How can a small helical protein grip a surface where nonpolar side chains, exposed backbone and charged groups lie side by side? It has to cover the greasy parts without leaving the polar ones short of partners. The target here, a gene transfer agent family protein from the Rhizobium/Agrobacterium group, poses that problem across its helices, strands and loops.

Target sequence: MTPPKSLGEVTLPFGDGEYTFNLTWELACSWERDNGRSLFSTFNQMVQARAAMLIDIRSILHLGLVGGGMTPIEATSKVKTWVENRPIAESMPTVLTVVESFLFGTDKDVDTADG

The starting design, a 94-residue minibinder: GDDDDEDDEEAEKRLKKAKKRVRKNIPKLAKRLEKALAVLGMPAKQAKRFESRLEELGQRAVASAKSAEEVVAVEARKEGIVEWIEEMAEARQQ

Modelled complex:
Amino acid sequence: MTPPKSLGEVTLPFGDGEYTFNLTWELACSWERDNGRSLFSTFNQMVQARAAMLIDIRSILHLGLVGGGMTPIEATSKVKTWVENRPIAESMPTVLTVVESFLFGTDKDVDTADG
Amino acid sequence: GDDDDEDDEEAEKRLKKAKKRVRKNIPKLAKRLEKALAVLGMPAKQAKRFESRLEELGQRAVASAKSAEEVVAVEARKEGIVEWIEEMAEARQQ
Repeated sequence: MTPPKSLGEVTLPFGDGEYTFNLTWELACSWERDNGRSLFSTFNQMVQARAAMLIDIRSILHLGLVGGGMTPIEATSKVKTWVENRPIAESMPTVLTVVESFLFGTDKDVDTADG
Repeated sequence: GDDDDEDDEEAEKRLKKAKKRVRKNIPKLAKRLEKALAVLGMPAKQAKRFESRLEELGQRAVASAKSAEEVVAVEARKEGIVEWIEEMAEARQQ
């Protein structure tokens, strides 16, 4: 009953709690189809050009929450509360880390953390 | 050949040297992130959580890296994230 683990799964602060984000292969591909843009190019633009579309921030965090196990309806409610209704700067480290984790992995099988 | 053996040994030494340097820098990047998030108004507990997560993810990525170039790339990605958050923090203080 345990779903396959993604190398991109990460637990991060979000709102006033911690949430598991998992931008899975299928969700990332769906994001690219829906937006007509490369996720890798979007990450590079965010970091190098320091430019991010608001709808990308929201949609990436939404899909990350869904991939982490939240229902789409709950994820919509969470991003409305904590992304749309909060200063966007609060969401930036989370969204950047979610995309980075998908693109480069979290290396969960490398045991350097004792938690 | 001999050149291949020396290149492998020298590449391994460069990898280890890069890992040692970047391992020391990652906690500094994490602290910079925590401070910038605090300026942006993130609650202290959440900012400390991000410090821990950046350090954990950074150290894992460094540990798994297979070349000095990869180690430097990890550092650059983490630094880029931190620098953007710092720019936002500076803009808020204006």

All structures and binding outcomes here are computed, and none is measured. Each mutant carries its replacements on the current lead, the best binder so far, and is compared with it.

What is the expected affinity change for R49H+E56F+I85Q?

Prediction: A large decrease. In the starting design, Arg49 of the second helix lies against target Pro13 and Glu18, Glu56 has no steady partner, and Ile85 of the third helix covers target Met92 and Pro93. A polar glutamine may suit that greasy spot poorly, but the mutant cannot be placed reliably, so the cause stays open.

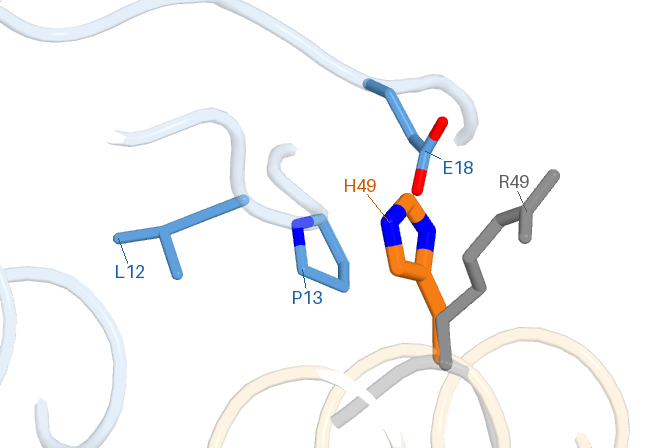
R49H near target Leu12, Pro13 and Glu18, with the mutant laid onto the earlier pose, the old side chain gray, the new one orange and target residues blue. The close-ups each come from a single predicted structure, whose polar contacts are dashed; the text follows the consensus of the predictions, so the two can differ.

Does L37R+L57A+I81P improve complementarity with the target?

Prediction: No, modelled binding worsens greatly. Binder Leu37, Leu57 and Ile81, in the first, second and third helices, rest on target Pro93, Val10 and Leu96 respectively. The replacements introduce a charge, shorten a side chain and put proline into a helix. Any of these could explain why no trustworthy pose emerges.

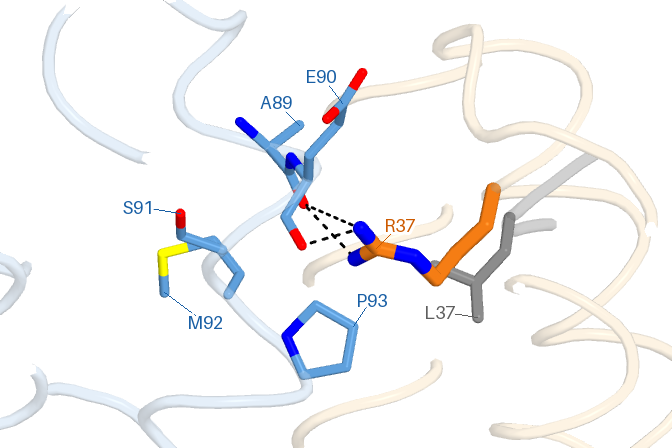
L37R beside target Ala89, Met92 and Pro93.

Does the R49I+A61H+W84F mutant hold on to the target more tightly?

Prediction: Seemingly yes, and it becomes the current lead. In the binder's second helix, Ile49 keeps arginine's contacts, while His61 hydrogen-bonds to the backbone of target Phe104, where alanine only grazed Asp107. In its third helix, Phe84 retains tryptophan's contacts with target Met46, Arg50, Ala51, Met92 and Leu96 and adds Ala52. These changes apparently outweigh the loss of binder Gln46's backbone hydrogen bonds and of binder Arg53's salt bridge to target Glu18, though no single replacement can take the credit.

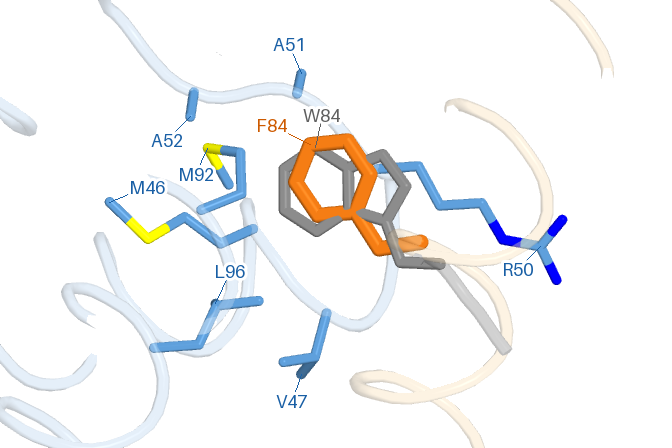
W84F among target Met46, Arg50, Ala51, Ala52, Met92 and Leu96.

If the binder carried F50M+R77Y+E83Q, would its binding get stronger?

Prediction: No, it is expected to weaken sharply. At binder position 50, in the second helix, methionine keeps target Pro13 and Pro93 but exchanges Thr94 for Leu12. In the third helix, Tyr77 gives up arginine's salt bridge to target Glu100 and reaches Phe40 and Val47, while Gln83 reduces a salt bridge with target Arg50 to a hydrogen bond. Losing a flat ring, charge pairing or both may be the cost.

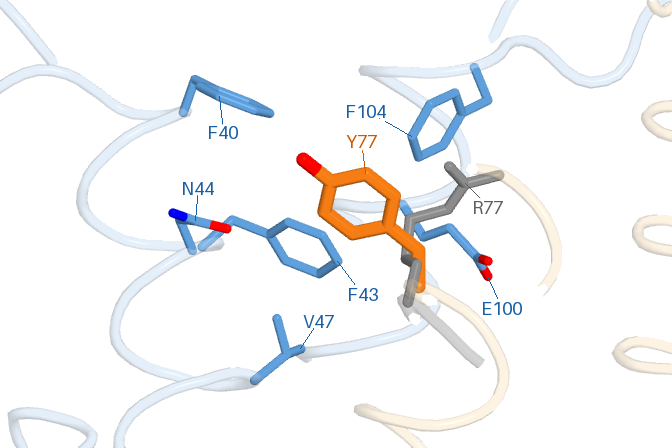
R77Y with target Phe40, Phe43, Val47, Glu100 and Phe104.

Rank I49A+G80A+F84W against the current lead: which binds more strongly?

Prediction: The current lead appears stronger. Binder Ala49 still touches target Pro13 but no longer reaches Glu18. In the binder's third helix, Ala80 settles against target Val47, which glycine hardly met, and the restored Trp84 loses Ala52. Phenylalanine may fit this hollow better, which would agree with the earlier gain, but both comparisons include other replacements.

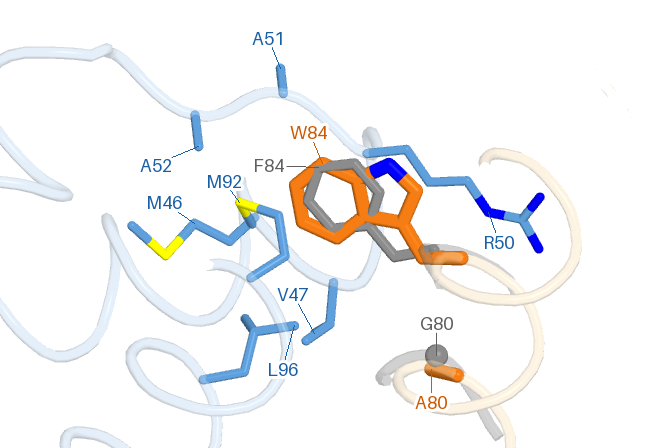
F84W and G80A with target Met46, Val47, Arg50, Ala52 and Leu96.

In the model, does L40M+M88V tighten or loosen the complex?

Prediction: Neither; it is essentially unchanged, and the current lead stays. Met40, in the binder's first helix, meets target Ala89 as leucine does. Val88, in its third, meets target Ala89 and Met92 as methionine does. This patch seems to accept nonpolar side chains of several shapes.

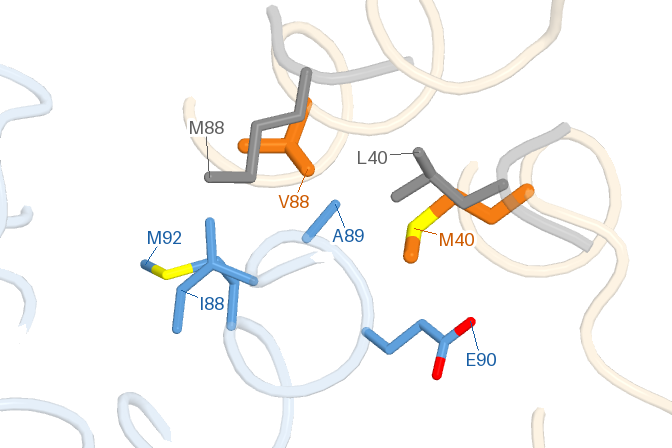
M88V and L40M beside target Ala89 and Met92.

What affinity change is expected for L37F+E83L?

Prediction: A decrease. Binder Phe37 takes over leucine's contact with target Pro93 and gains no further partner. Binder Leu83 cannot pair with target Arg50 as glutamate does and scarcely reaches it, while binder Arg60 slips off target Asp107. The missing salt bridge is a plausible cause.

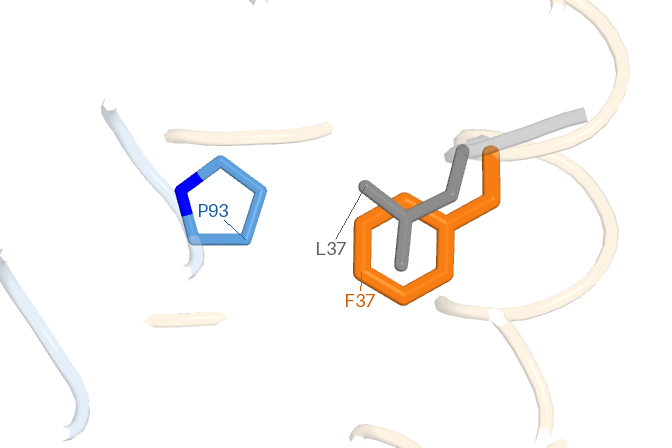
L37F against target Pro93.

Does M42W+H61W make the binder a better match for the target?

Prediction: Yes, modelled binding improves, and this mutant becomes the current lead. In a binder loop, Met42 only brushes target Pro93, whereas Trp42 lies against Pro13 and Pro93 and hydrogen-bonds to the backbone of Glu90. Binder Trp61 keeps histidine's bond to the target Phe104 backbone, adds one to Gly105, and spreads over Glu100, Phe104 and Gly105. Tryptophan offers both a broad ring and a hydrogen-bond donor, which probably suits places where nonpolar surface borders exposed backbone. How the two replacements share the gain is unknown.

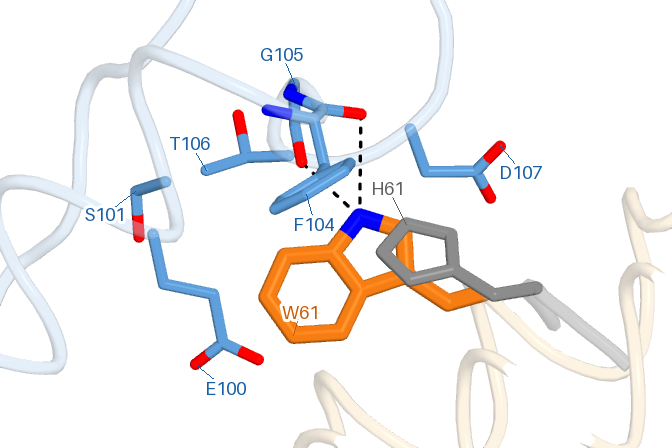
H61W with target Glu100, Phe104 and Gly105.

Does the L57V+E83Q+I85R mutant grip the target more tightly?

Prediction: Seemingly not; its grip loosens drastically, and the model finds no convincing pose. In the current lead, binder Leu57 touches target Thr106, Glu83 pairs with target Arg50, and Ile85 covers target Met92 and Pro93. Putting a charge on that last, nonpolar patch looks costly, although the shorter valine and the neutral glutamine may also contribute.

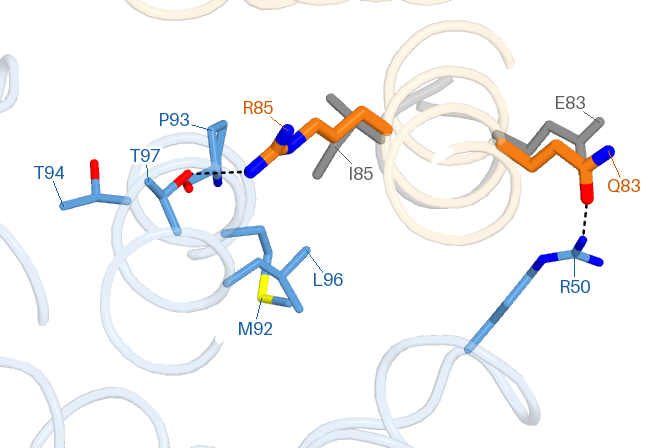
I85R and E83Q near target Arg50, Met92 and Pro93.

If the binder carried L40M+L57I+E83D, would it bind more strongly?

Prediction: No, computed binding is much weaker. Binder Met40 adds target Pro93 to its Ala89 contact, and Ile57 keeps target Thr106. Binder Asp83 retains the negative charge but, being shorter than glutamate, hardly reaches target Arg50. Since L40M was tolerated in an earlier pair, suspicion falls on the broken salt bridge or on isoleucine's branching, which helices favor less than leucine's.

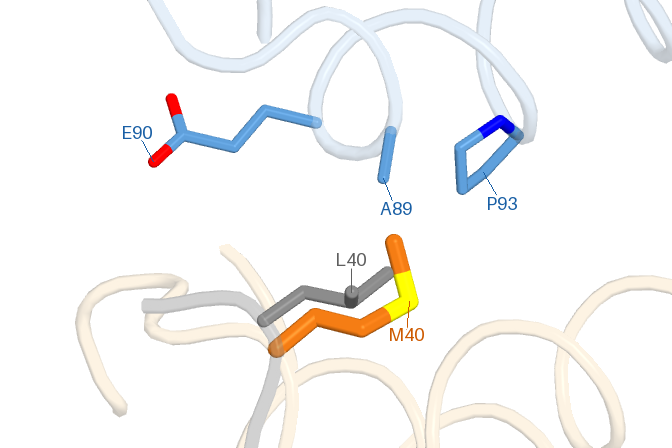
L40M beside target Ala89, Glu90 and Pro93.

Between F50Q+R53I and the current lead, which binds more strongly?

Prediction: The current lead, by a wide modelled margin. Binder Phe50 spans target Leu12, Pro13, Pro93 and Thr94, linking a strand to a helix. Glutamine hydrogen-bonds to Thr94 but lets go of Leu12. One turn along the binder helix, Ile53 keeps target Leu12 but cannot make arginine's hydrogen bond to the Thr11 backbone. Each replacement seems to remove chemistry that its surroundings use.

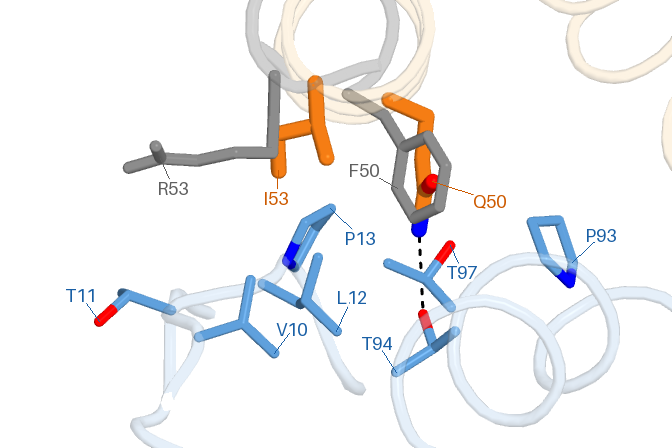
F50Q and R53I with target Thr11, Leu12, Pro13, Pro93 and Thr94.

In the model, does R77Y+K78R tighten or loosen the complex?

Prediction: Neither to any clear degree, so the current lead stays. Binder Tyr77 loses the salt bridge to target Glu100, but keeps Phe43 and Phe104, adds Phe40 and hydrogen-bonds to Asn44. Next to it, binder Arg78 preserves lysine's salt bridge to Glu100. Gains and losses appear to balance, which suggests that R77Y alone does not account for the earlier failure of F50M+R77Y+E83Q.

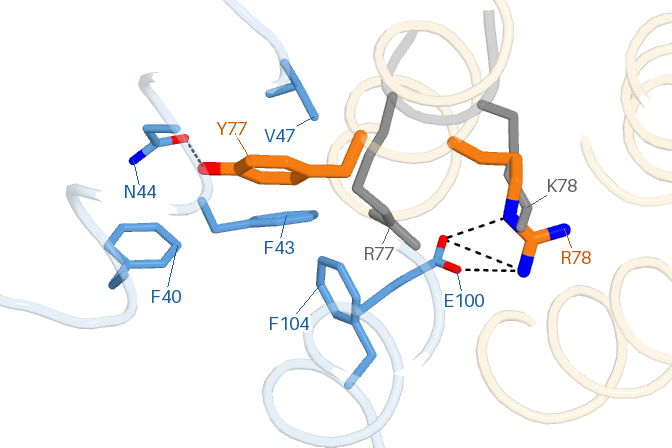
R77Y and K78R with target Phe40, Phe43, Asn44, Glu100 and Phe104.

What is the expected affinity change for I49T+K78N+M88L?

Prediction: An increase, which makes this mutant the current lead. Binder Thr49 keeps target Pro13 and releases Glu18. Binder Asn78 replaces lysine's salt bridge to target Glu100 with a hydrogen bond, and Leu88 covers target Ala89 and Met92 just as methionine does. The contacts do not explain the gain, but they do suggest that position 78 can manage without a positive charge.

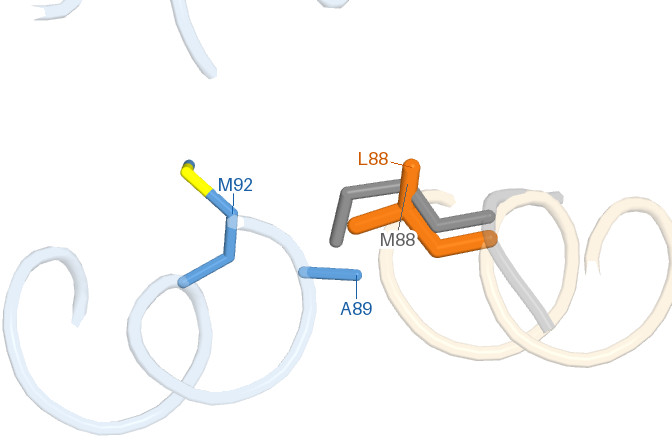
M88L against target Ala89 and Met92.

Does L37E+F50Q+R60N improve complementarity at the interface?

Prediction: No, modelled binding is far worse, and the mutant has no dependable pose. In the current lead, binder Leu37 rests on target Pro93, Phe50 extends from target Leu12 across to Thr97, and Arg60 of the second helix hydrogen-bonds to the target Thr106 backbone. Placing both a carboxylate and an amide near Pro93 probably strips away its nonpolar cover.

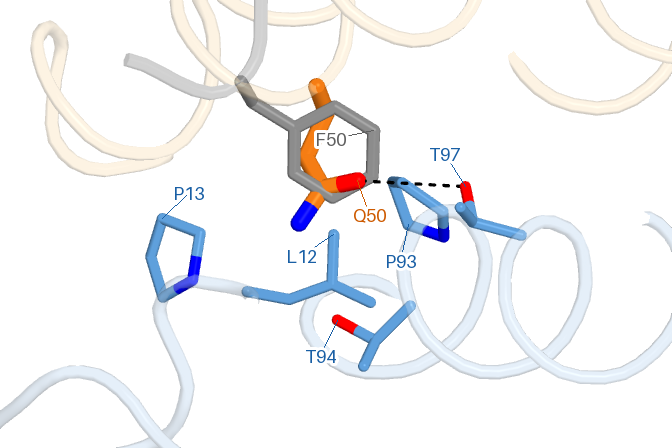
F50Q with target Leu12, Pro13, Pro93, Thr94 and Thr97.

Does the F50Q+R60N+S64G mutant hold the target more tightly?

Prediction: Seemingly not; its grip is much looser. Binder Gln50 only skims target Leu12 and Thr97, and Asn60 loses the bond to target Thr106, merely brushing Lys108. Binder position 64 has no lasting contact as either serine or glycine, though glycine may destabilize the second helix. Salt bridges to target Glu18 and Glu90 also vanish, suggesting a disturbance across the interface.

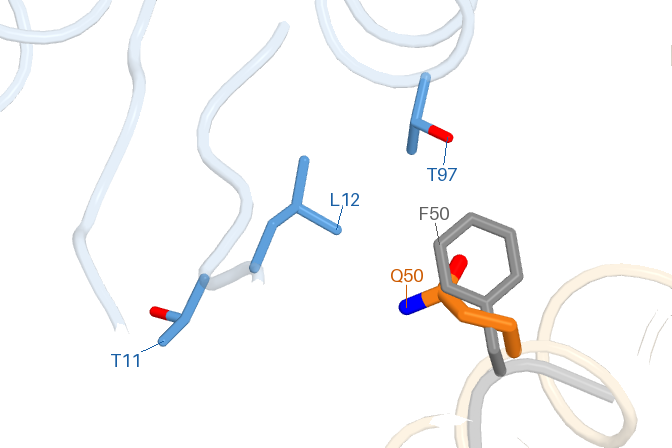
F50Q near target Thr11, Leu12 and Thr97, with the old binder laid onto the new pose.

If the binder carried G1S+F50Q, would its binding get stronger?

Prediction: No, it is expected to weaken greatly. The binder's first residue, in a loop, has no steady target contact before or after, so this comes close to testing F50Q alone. Glutamine hydrogen-bonds to target Thr97 and the Pro93 backbone, yet gives up the ring's broad packing. New hydrogen bonds apparently cannot repay the loss of nonpolar contact here.

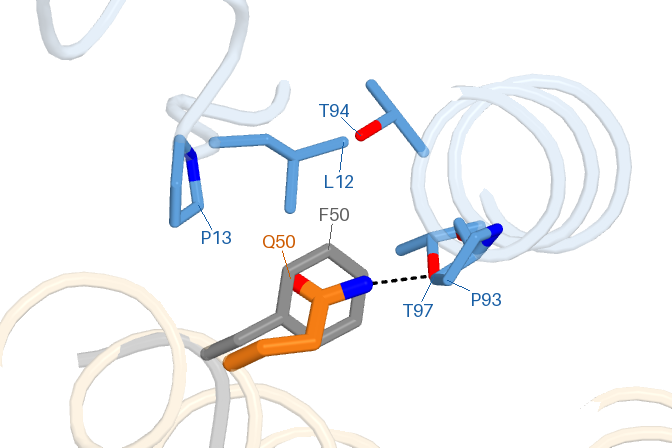
F50Q among target Leu12, Pro13, Pro93, Thr94 and Thr97.

Rank W61V+I85M against the current lead: which binds more strongly?

Prediction: The current lead appears far stronger. Binder Met85 keeps isoleucine's contacts with target Met92 and Pro93. Binder Val61, small and lacking a side-chain donor, loses all of tryptophan's contacts with target Glu100, Phe104 and Gly105. That is the likelier cause, although binder Trp42 and Gln46 also lose hydrogen bonds to the target backbone, and I85M is not tested alone.

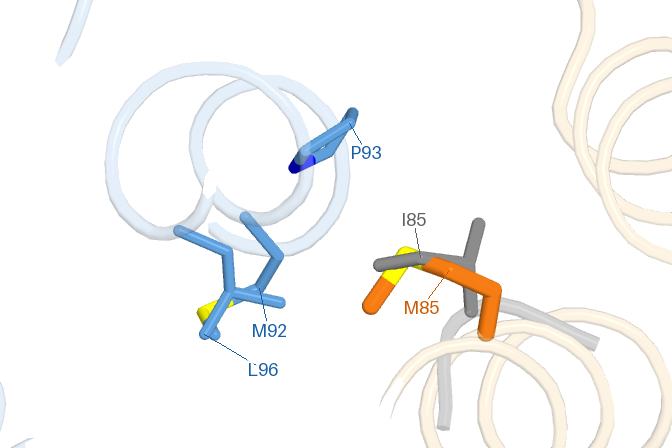
I85M beside target Met92, Pro93 and Leu96.

The best design overall is the lead reached with I49T+K78N+M88L. It differs from the start by M42W+R49T+A61W+K78N+W84F+M88L and is predicted to bind far better, with a confidently modelled interface.

Final sequence: GDDDDEDDEEAEKRLKKAKKRVRKNIPKLAKRLEKALAVLGWPAKQAKTFESRLEELGQRWVASAKSAEEVVAVEARNEGIVEFIEELAEARQQ

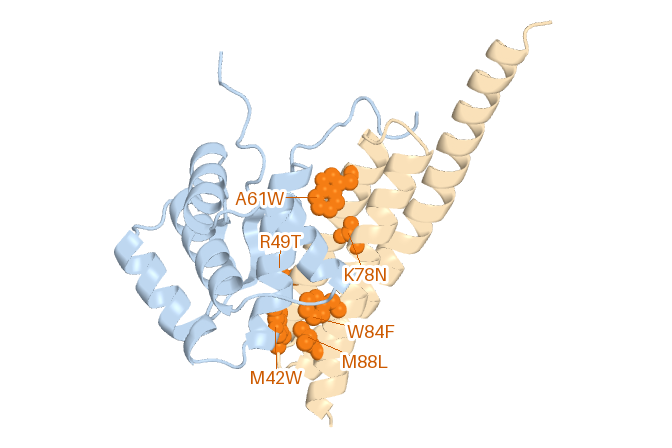
The whole final complex, with the target pale blue, the binder pale orange and side chains that differ from the start as orange spheres.

So what does this target want from a binder? The predictions favor nonpolar cover over target Pro13, Met92, Pro93 and Leu96. Binder Phe50 has the clearest support, backed by Leu37, Ile81, Phe84 and Ile85. Where the target exposes backbone, at Glu90 and at Phe104 and Gly105, they favor tryptophans at binder positions 42 and 61, which can pack and hydrogen-bond at once.

Around this core, the predictions favor long polar side chains: binder Glu83 reaching target Arg50, and binder Arg53 and Arg60 reaching the target backbone at Thr11 and Thr106. Binder positions 40 and 88 seem to accept several nonpolar residues, and positions 49, 77 and 78 also leave room for choice.

The predictions argue against glutamine at binder position 50, polar or charged residues at 37 and 85, a small side chain at 61, proline at 81, and replacing Leu57 or Glu83. Apart from the first, these warnings rest on mutants with several interface replacements, so they are less certain.